# A minibinder for a trafficking protein particle complex subunit

The target is a trafficking protein particle complex subunit from Mesangiospermae.

Target sequence: MIVCVAVVGHQNNPLYIQSFTDADDALKLHHIVHCSLDVVDERVNNPKKSGPTLNETFLGLLYPTENYKVYGYLTNTKVKFILVTTDLDVRDADVRNFFRRFHAAYVDAVSNPFHVPGKKITSKTFAETVSTIVKSFGLSSAG

Starting binder sequence: NEMMRVIRRIFRRLSEAQRRRLRRWVREHMRMRRRELGSERAAERDVVRLLRMFLADIEQYPPQ

A model of the two together, with the target as the first chain:
């Protein structure tokens, strides 16, 4: 089950963050997202350690926690996507598919005549699309 | 035409300066999408889709 998704700008500024849990857990998930940005920066700044990457846009599992897996994705414009899931058996292929759908939704949201690069995403249609993607993935993953 | 209908609805919520920015954006986006998709009709459909998303957002939260 996906419990949190985030869009983080080039300067590690949050552009969008949505949790799908109770409010008390939401603060914990926001903290997990913030902590994951150091891991993203390390992987981006140290490409030699990763060896030949299969896909430079999919960062894979950033780190597991006791109850969560945290996945990352980097766009060619240096925007970062973070996915937090409680499904410890989730497959990379499913996460890649999520990021592909999420990236398409993000591109639509920023393809807006008045969108300012680096500003928070306030589009309600984006939030609705994200919720749909998350709910369809969570149901599929829970089976 | 569908694009002009959507643009007119958006225009009702915009200042004259914002209308000029919207016209410029549409022109630039049509040029880009025409090149990427290889079709004027496909580019128009894509731009209309994006404008409808924007219209839905501003109708939920009208500009001040």

All structures and mutation effects described here come from computational predictions, not measurements.

## Binder helix 3 and its neighbors

Round 1 applies L50Q, A56V and Q60E to the starting binder, our initial working design, and the result scores below it. Binder L50 originally rests against target D108 and S111, while binder A56 and Q60 only graze target T125 and E128, respectively. The variant cannot be placed reliably, so its contacts are unknown. Polar glutamine may be a poor substitute for the nonpolar leucine, but any of the mutations could contribute.

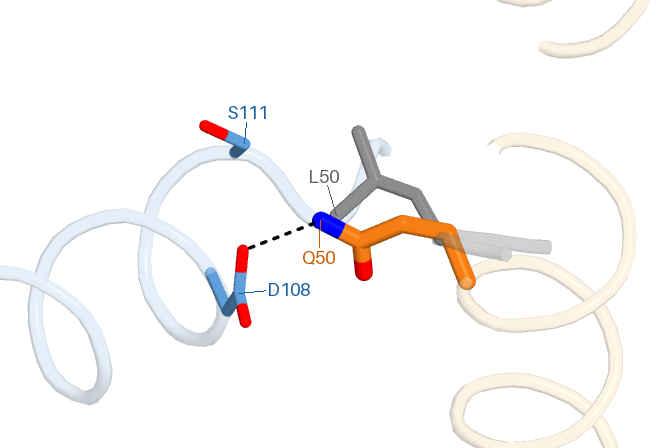
Binder L50Q beside target D108 and S111, with the old side chain in gray, the new one in orange and target residues in blue. The close-ups each come from a single predicted structure, whose polar contacts are dashed; the description keeps to bonds found in a majority of the models.

Round 2 combines F54Q, D57E and Y61K and is predicted to be severely damaging. Binder F54 lies against target loop residues N112, P113 and F114, and binder Y61 against target K124. Binder D57 hydrogen-bonds to target S123 and T125 and to the backbone of K124 and T125. No dependable arrangement emerges for the variant. Glutamine gives up the aromatic surface, and glutamate, though still negative, may be too long for those hydrogen bonds.

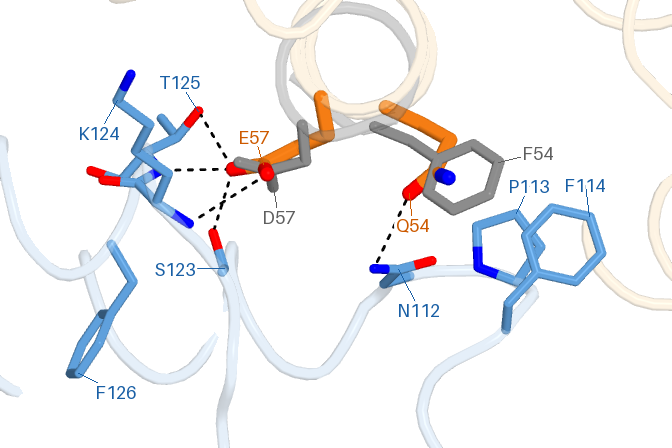
Binder D57E and F54Q with target N112 to F114 and S123 to F126.

In round 3, Q18L and D57V have a strongly negative predicted effect. Binder Q18, on helix 2, normally touches target F114. The new contacts are unresolved, but valine has no side-chain oxygen to accept the hydrogen bonds that D57 receives, a plausible source of the loss.

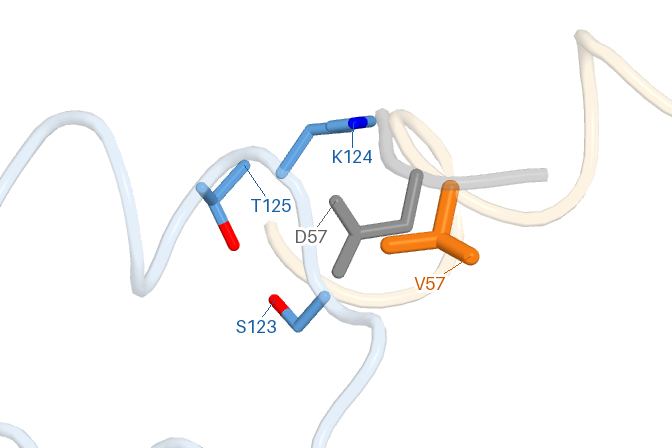
Binder D57V, overlaid on the working design's pose, near target S123, K124 and T125.

Round 4, with R21F, L50Y and A56L, scores far below the working design. Binder R21 hydrogen-bonds to the backbone of target P113 and leans on F114. A phenylalanine side chain cannot donate that bond, and tyrosine at 50 may fit poorly against target D108 and S111. Without a trustworthy model of the complex, both ideas remain inferences.

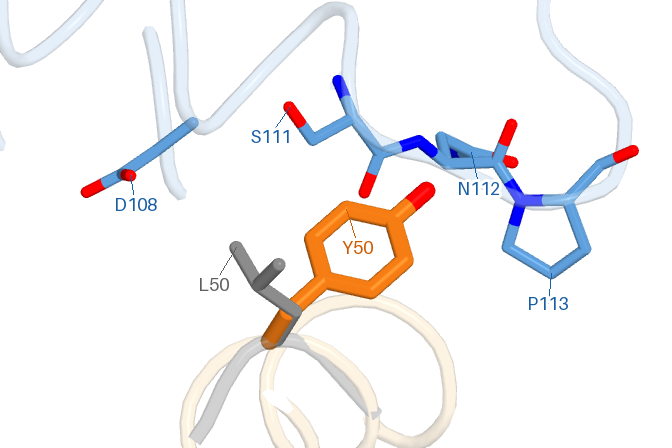
Binder L50Y, superimposed on the earlier pose, with target D108, S111, N112 and P113.

Round 5 introduces L14G, H29S and D57N, which together are predicted to be damaging. Binder L14 reaches target F114 from a loop, whereas binder H29 has no consistent partner. Glycine removes the leucine side chain, and asparagine keeps the shape of D57 without its charge. Either could matter, although the variant's placement is too uncertain to tell.

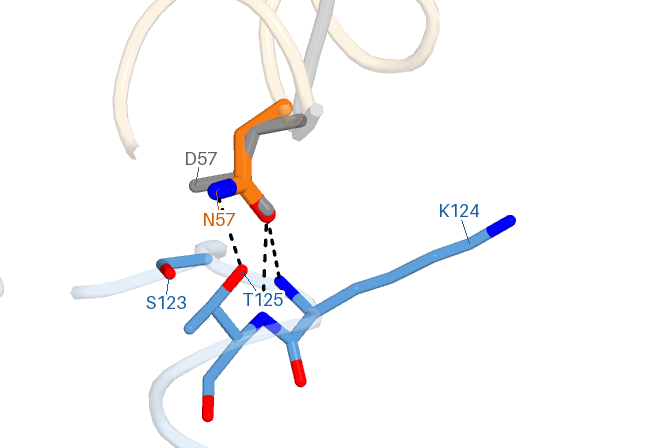
Binder D57N alongside target S123, K124 and T125.

Round 6 brings L14I, R21V and L50Y, and the predicted effect is strongly negative. The original residues cover target F114, P113, D108 and S111; where their replacements sit is unclear. Valine lacks arginine's reach and hydrogen-bonding group. As in round 4, however, L50Y accompanies the loss of R21, so their effects cannot be separated.

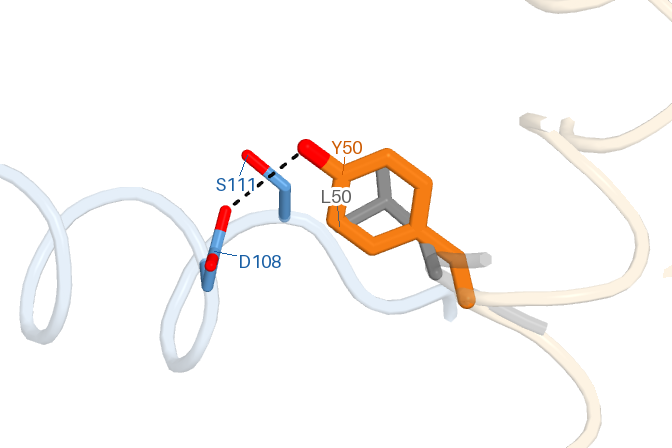
Binder L50Y next to target D108 and S111.

With L50I, F54M and D57S, round 7 scores far below the working design. No reliable complex is predicted. Isoleucine and methionine remain hydrophobic but reshape the surface offered to target D108 and S111 to F114. Serine can hydrogen-bond, yet it is uncharged and may be too short to span target S123 to T125 as aspartate does.

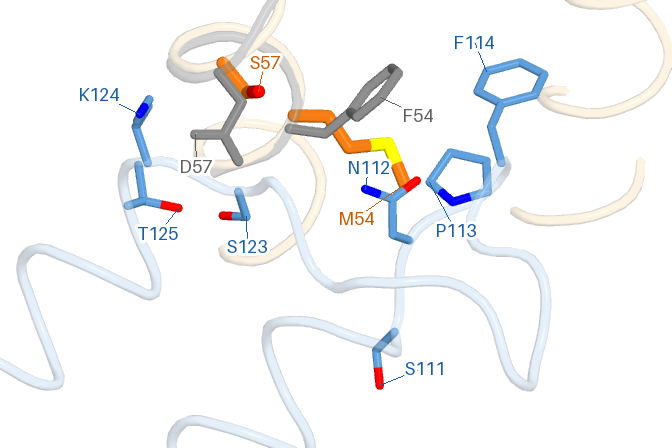
Binder D57S and F54M, overlaid on the earlier pose, with target S111 to F114 and S123 to T125.

Round 8 tests Q18G, R21D and D57E, a set predicted to be highly damaging. Binder Q18 and R21 both meet target F114 beforehand, and the variant has no clear position. Glycine removes a contacting side chain and tends to destabilize helices, while aspartate shortens residue 21 and reverses its charge. D57E may again disturb the geometry at target S123 to T125.

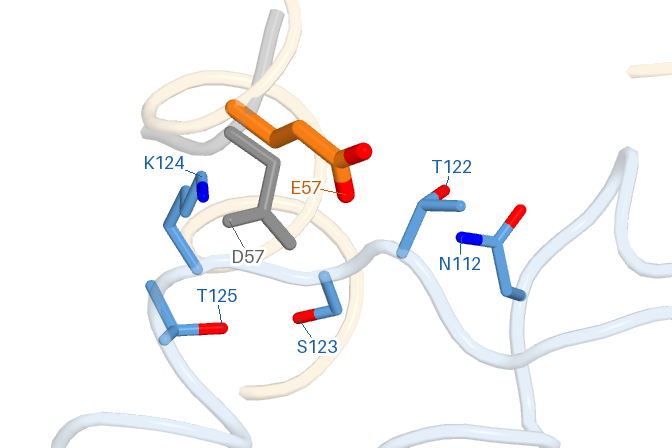
Binder D57E, placed on the earlier pose, with target N112 and T122 to T125.

## Around target P113 and F114

Round 9 pairs L14F with R49Y, and the predicted effect is sharply negative. Binder R49 forms a salt bridge with target D108, which neutral tyrosine cannot reproduce. Phenylalanine at 14 might also be awkward where leucine meets target F114. The prediction settles neither possibility, and the starting binder remains the working design.

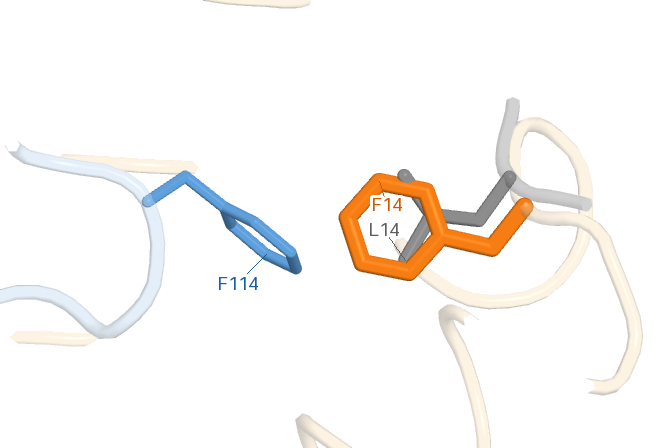
Binder L14F beside target F114.

Round 10 pairs R21K with F54Y and is predicted to be advantageous. Binder K21 rests on target P113 and F114, keeping a positive charge but lacking arginine's backbone hydrogen bond in this model. Binder Y54 retains contact with target N112 and F114, though not P113. These contacts do not explain the gain. Both mutations preserve the general character of their side chains, and both enter the working design.

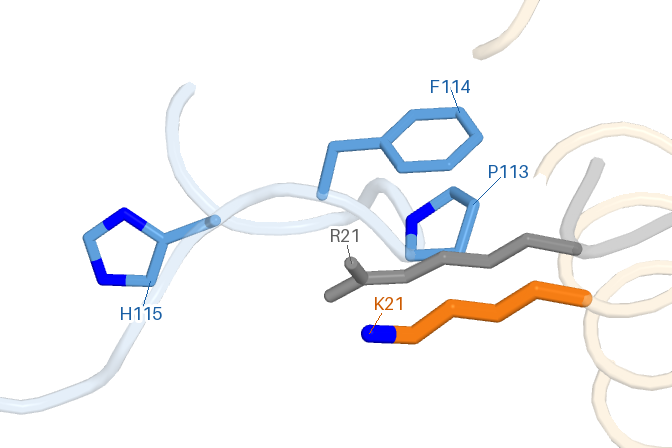
Binder R21K with target P113, F114 and H115.

In round 11, L14F and Y54R score far below this new working design. Binder L14 and Y54 both contact target F114, with Y54 also against N112, and the variant finds no convincing placement. A flexible, charged arginine may be unable to replace the ring against this loop. L14F also appeared in round 9, so it remains a suspect.

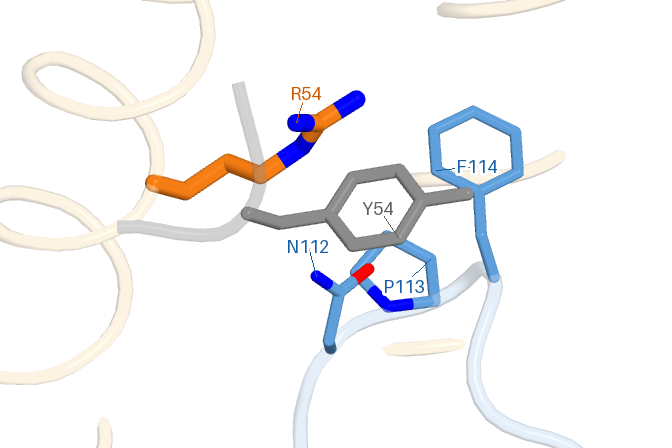
Binder Y54R near target N112, P113 and F114.

Round 12 makes L50F, M53L and Y54K, with a strongly negative predicted effect. Binder L50 and M53 both lie against target D108, and their replacements change the shape of that contact surface. Lysine again puts a charge where the ring met target N112 and F114. Poor fit and the cost of burying charge are plausible causes, but the new contacts are unknown.

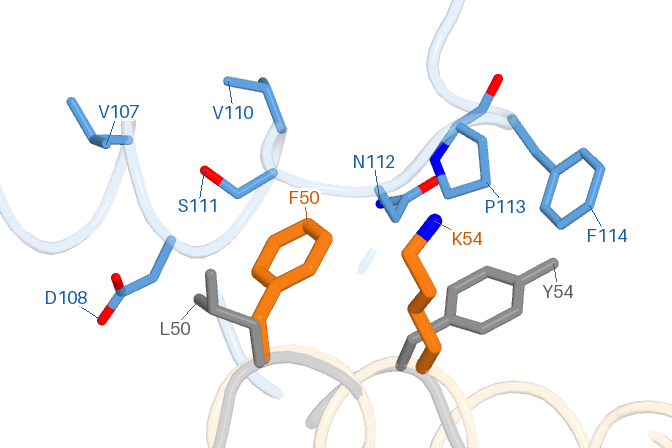
Binder L50F and Y54K, superimposed on the earlier pose, with target V107, D108 and V110 to F114.

Round 13, carrying W25V, L50R and Y61E, is predicted to be severely damaging. Binder W25 spreads across target S111, N112 and P113, an area valine is probably too small to cover. Arginine at 50 and glutamate at 61 look complementary to nearby target D108 and K124, yet no dependable complex results. Placing opposite charges nearby is not enough in this combination.

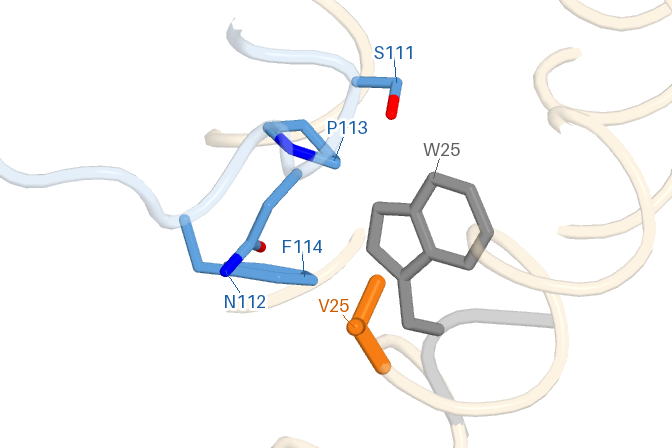
Binder W25V alongside target S111, N112, P113 and F114.

Round 14 tries K21L, L50N and Y61W and scores far below the working design. Leucine removes the charged tip beside target P113 and F114, asparagine makes the contact with target D108 and S111 polar, and tryptophan enlarges the ring by target K124. The variant's orientation is uncertain, and no single cause can be assigned.

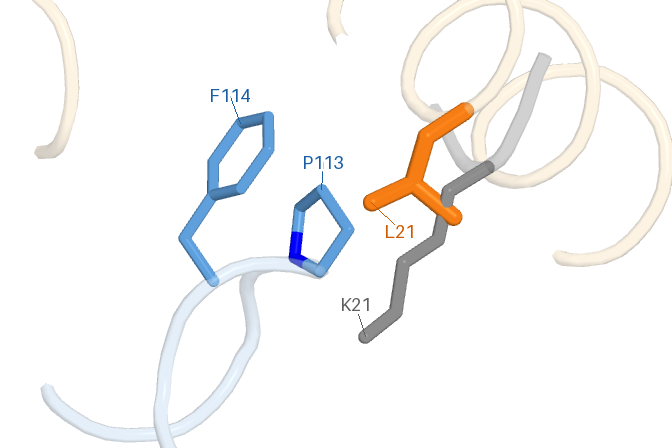
Binder K21L next to target P113 and F114.

## The interface rim and the binder's C-terminal end

Round 15 introduces H29R, D46E and A56I, and the predicted effect is positive. Where binder A56 only brushed target T125, I56 now sits against it, plausibly because the larger hydrophobic side chain closes a gap. Binder R29 gains a light touch on target S111, while position 46 still has no consistent partner. Binder Y61 meanwhile loses its close contact with target K124. All three mutations are carried forward and share the credit.

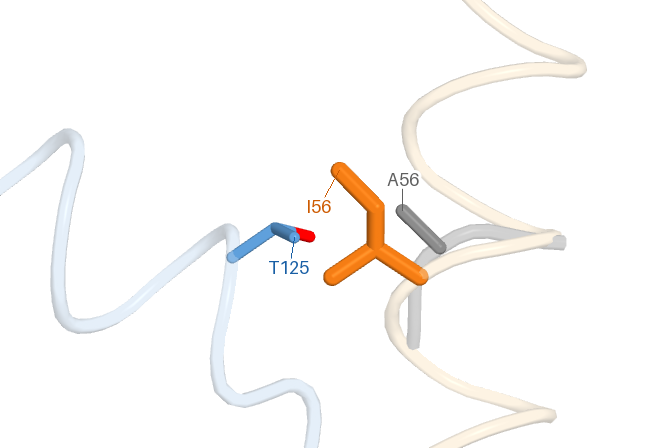
Binder A56I beside target T125.

Round 16, with V6I, E28M and Y61N, scores above the working design. Binder positions 6 and 28 make no persistent target contact before or after. Y61 was only skimming target T122 and K124, and N61 skims T122 alone. The contacts offer no clear explanation, though an effect on the binder's own fold is possible. These mutations also join the working design.

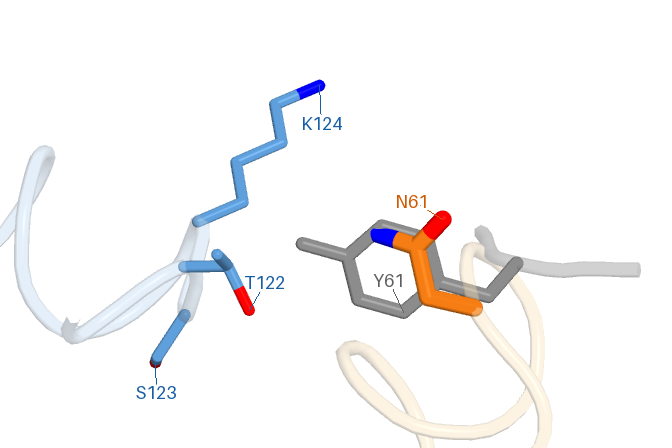
Binder Y61N with target T122, S123 and K124.

In round 17, L50H, D57R and I58T are predicted to be highly damaging. At this stage binder L50 contacts target D108, and binder I58 contacts target F114. The variant cannot be positioned with confidence. Arginine, a long hydrogen-bond donor, probably suits the backbone NH groups of target K124 and T125 poorly, and the other mutations make hydrophobic contacts more polar.

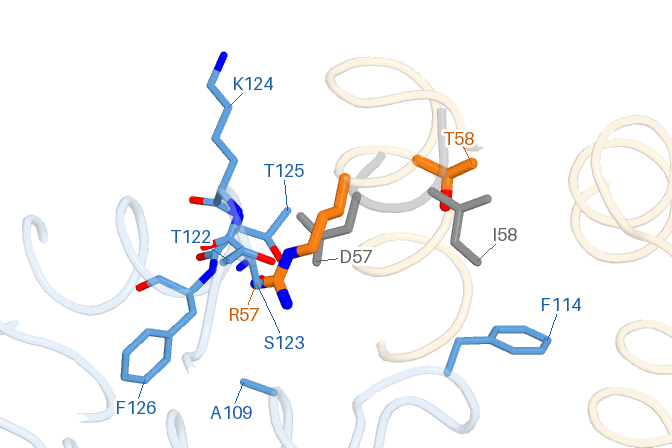
Binder D57R and I58T, overlaid on the earlier pose, with target A109, F114 and T122 to F126.

Round 18 combines Y54M and P63I and scores below the working design. Binder Y54 by now hydrogen-bonds to the backbone of target D108 and N112 and lies against S111 to P113. M54 covers target N112 to F114 but makes no such bonds. Binder I63 touches target F114 as P63 did, while I58 loses that contact. Either loss could explain the decline, and neither mutation is kept.

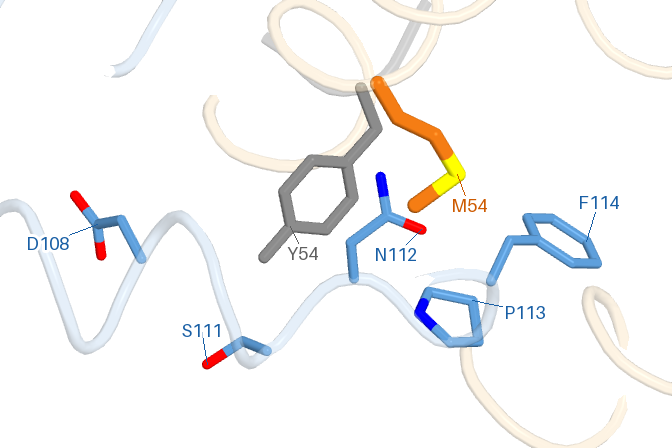
Binder Y54M with target D108 and S111 to F114.

## The interface as a whole

The best design is the one from round 16. It carries V6I, R21K, E28M, H29R, D46E, F54Y, A56I and Y61N, scores far above the start and has a confidently predicted interface.

Final binder sequence: NEMMRIIRRIFRRLSEAQRRKLRRWVRMRMRMRRRELGSERAAEREVVRLLRMYLIDIEQNPPQ

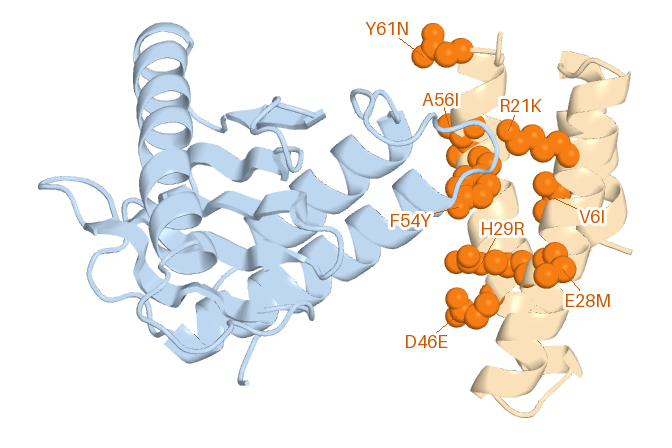
The final complex, with the target in pale blue, the binder in pale orange and side chains that differ from the start as orange spheres.

The predictions favor a binder that surrounds target S111 to F114 and makes polar contacts on either side. At binder 54 they favor tyrosine, offering a ring and a hydrogen-bonding hydroxyl. Binder W25 covers target P113 and bonds to the S111 backbone. Long, positive side chains appear to suit 21 and 29: in the final model, K21 bonds to the backbone of target P113, and R29 to target S111. Binder L14, Q18, K21, I58 and P63 gather around target F114.

On one side, the predictions favor a short, negative D57 facing target S123 to T125, with hydrophobic M53 and I56 against T125. On the other, they favor positive R49 and nonpolar L50 against target D108. They argue against charge at 54, small side chains at 21 or 25, and replacing L14, L50 or D57, since every variant that does so scores lower. Because mutations always come in groups here, these preferences for individual positions remain inferences.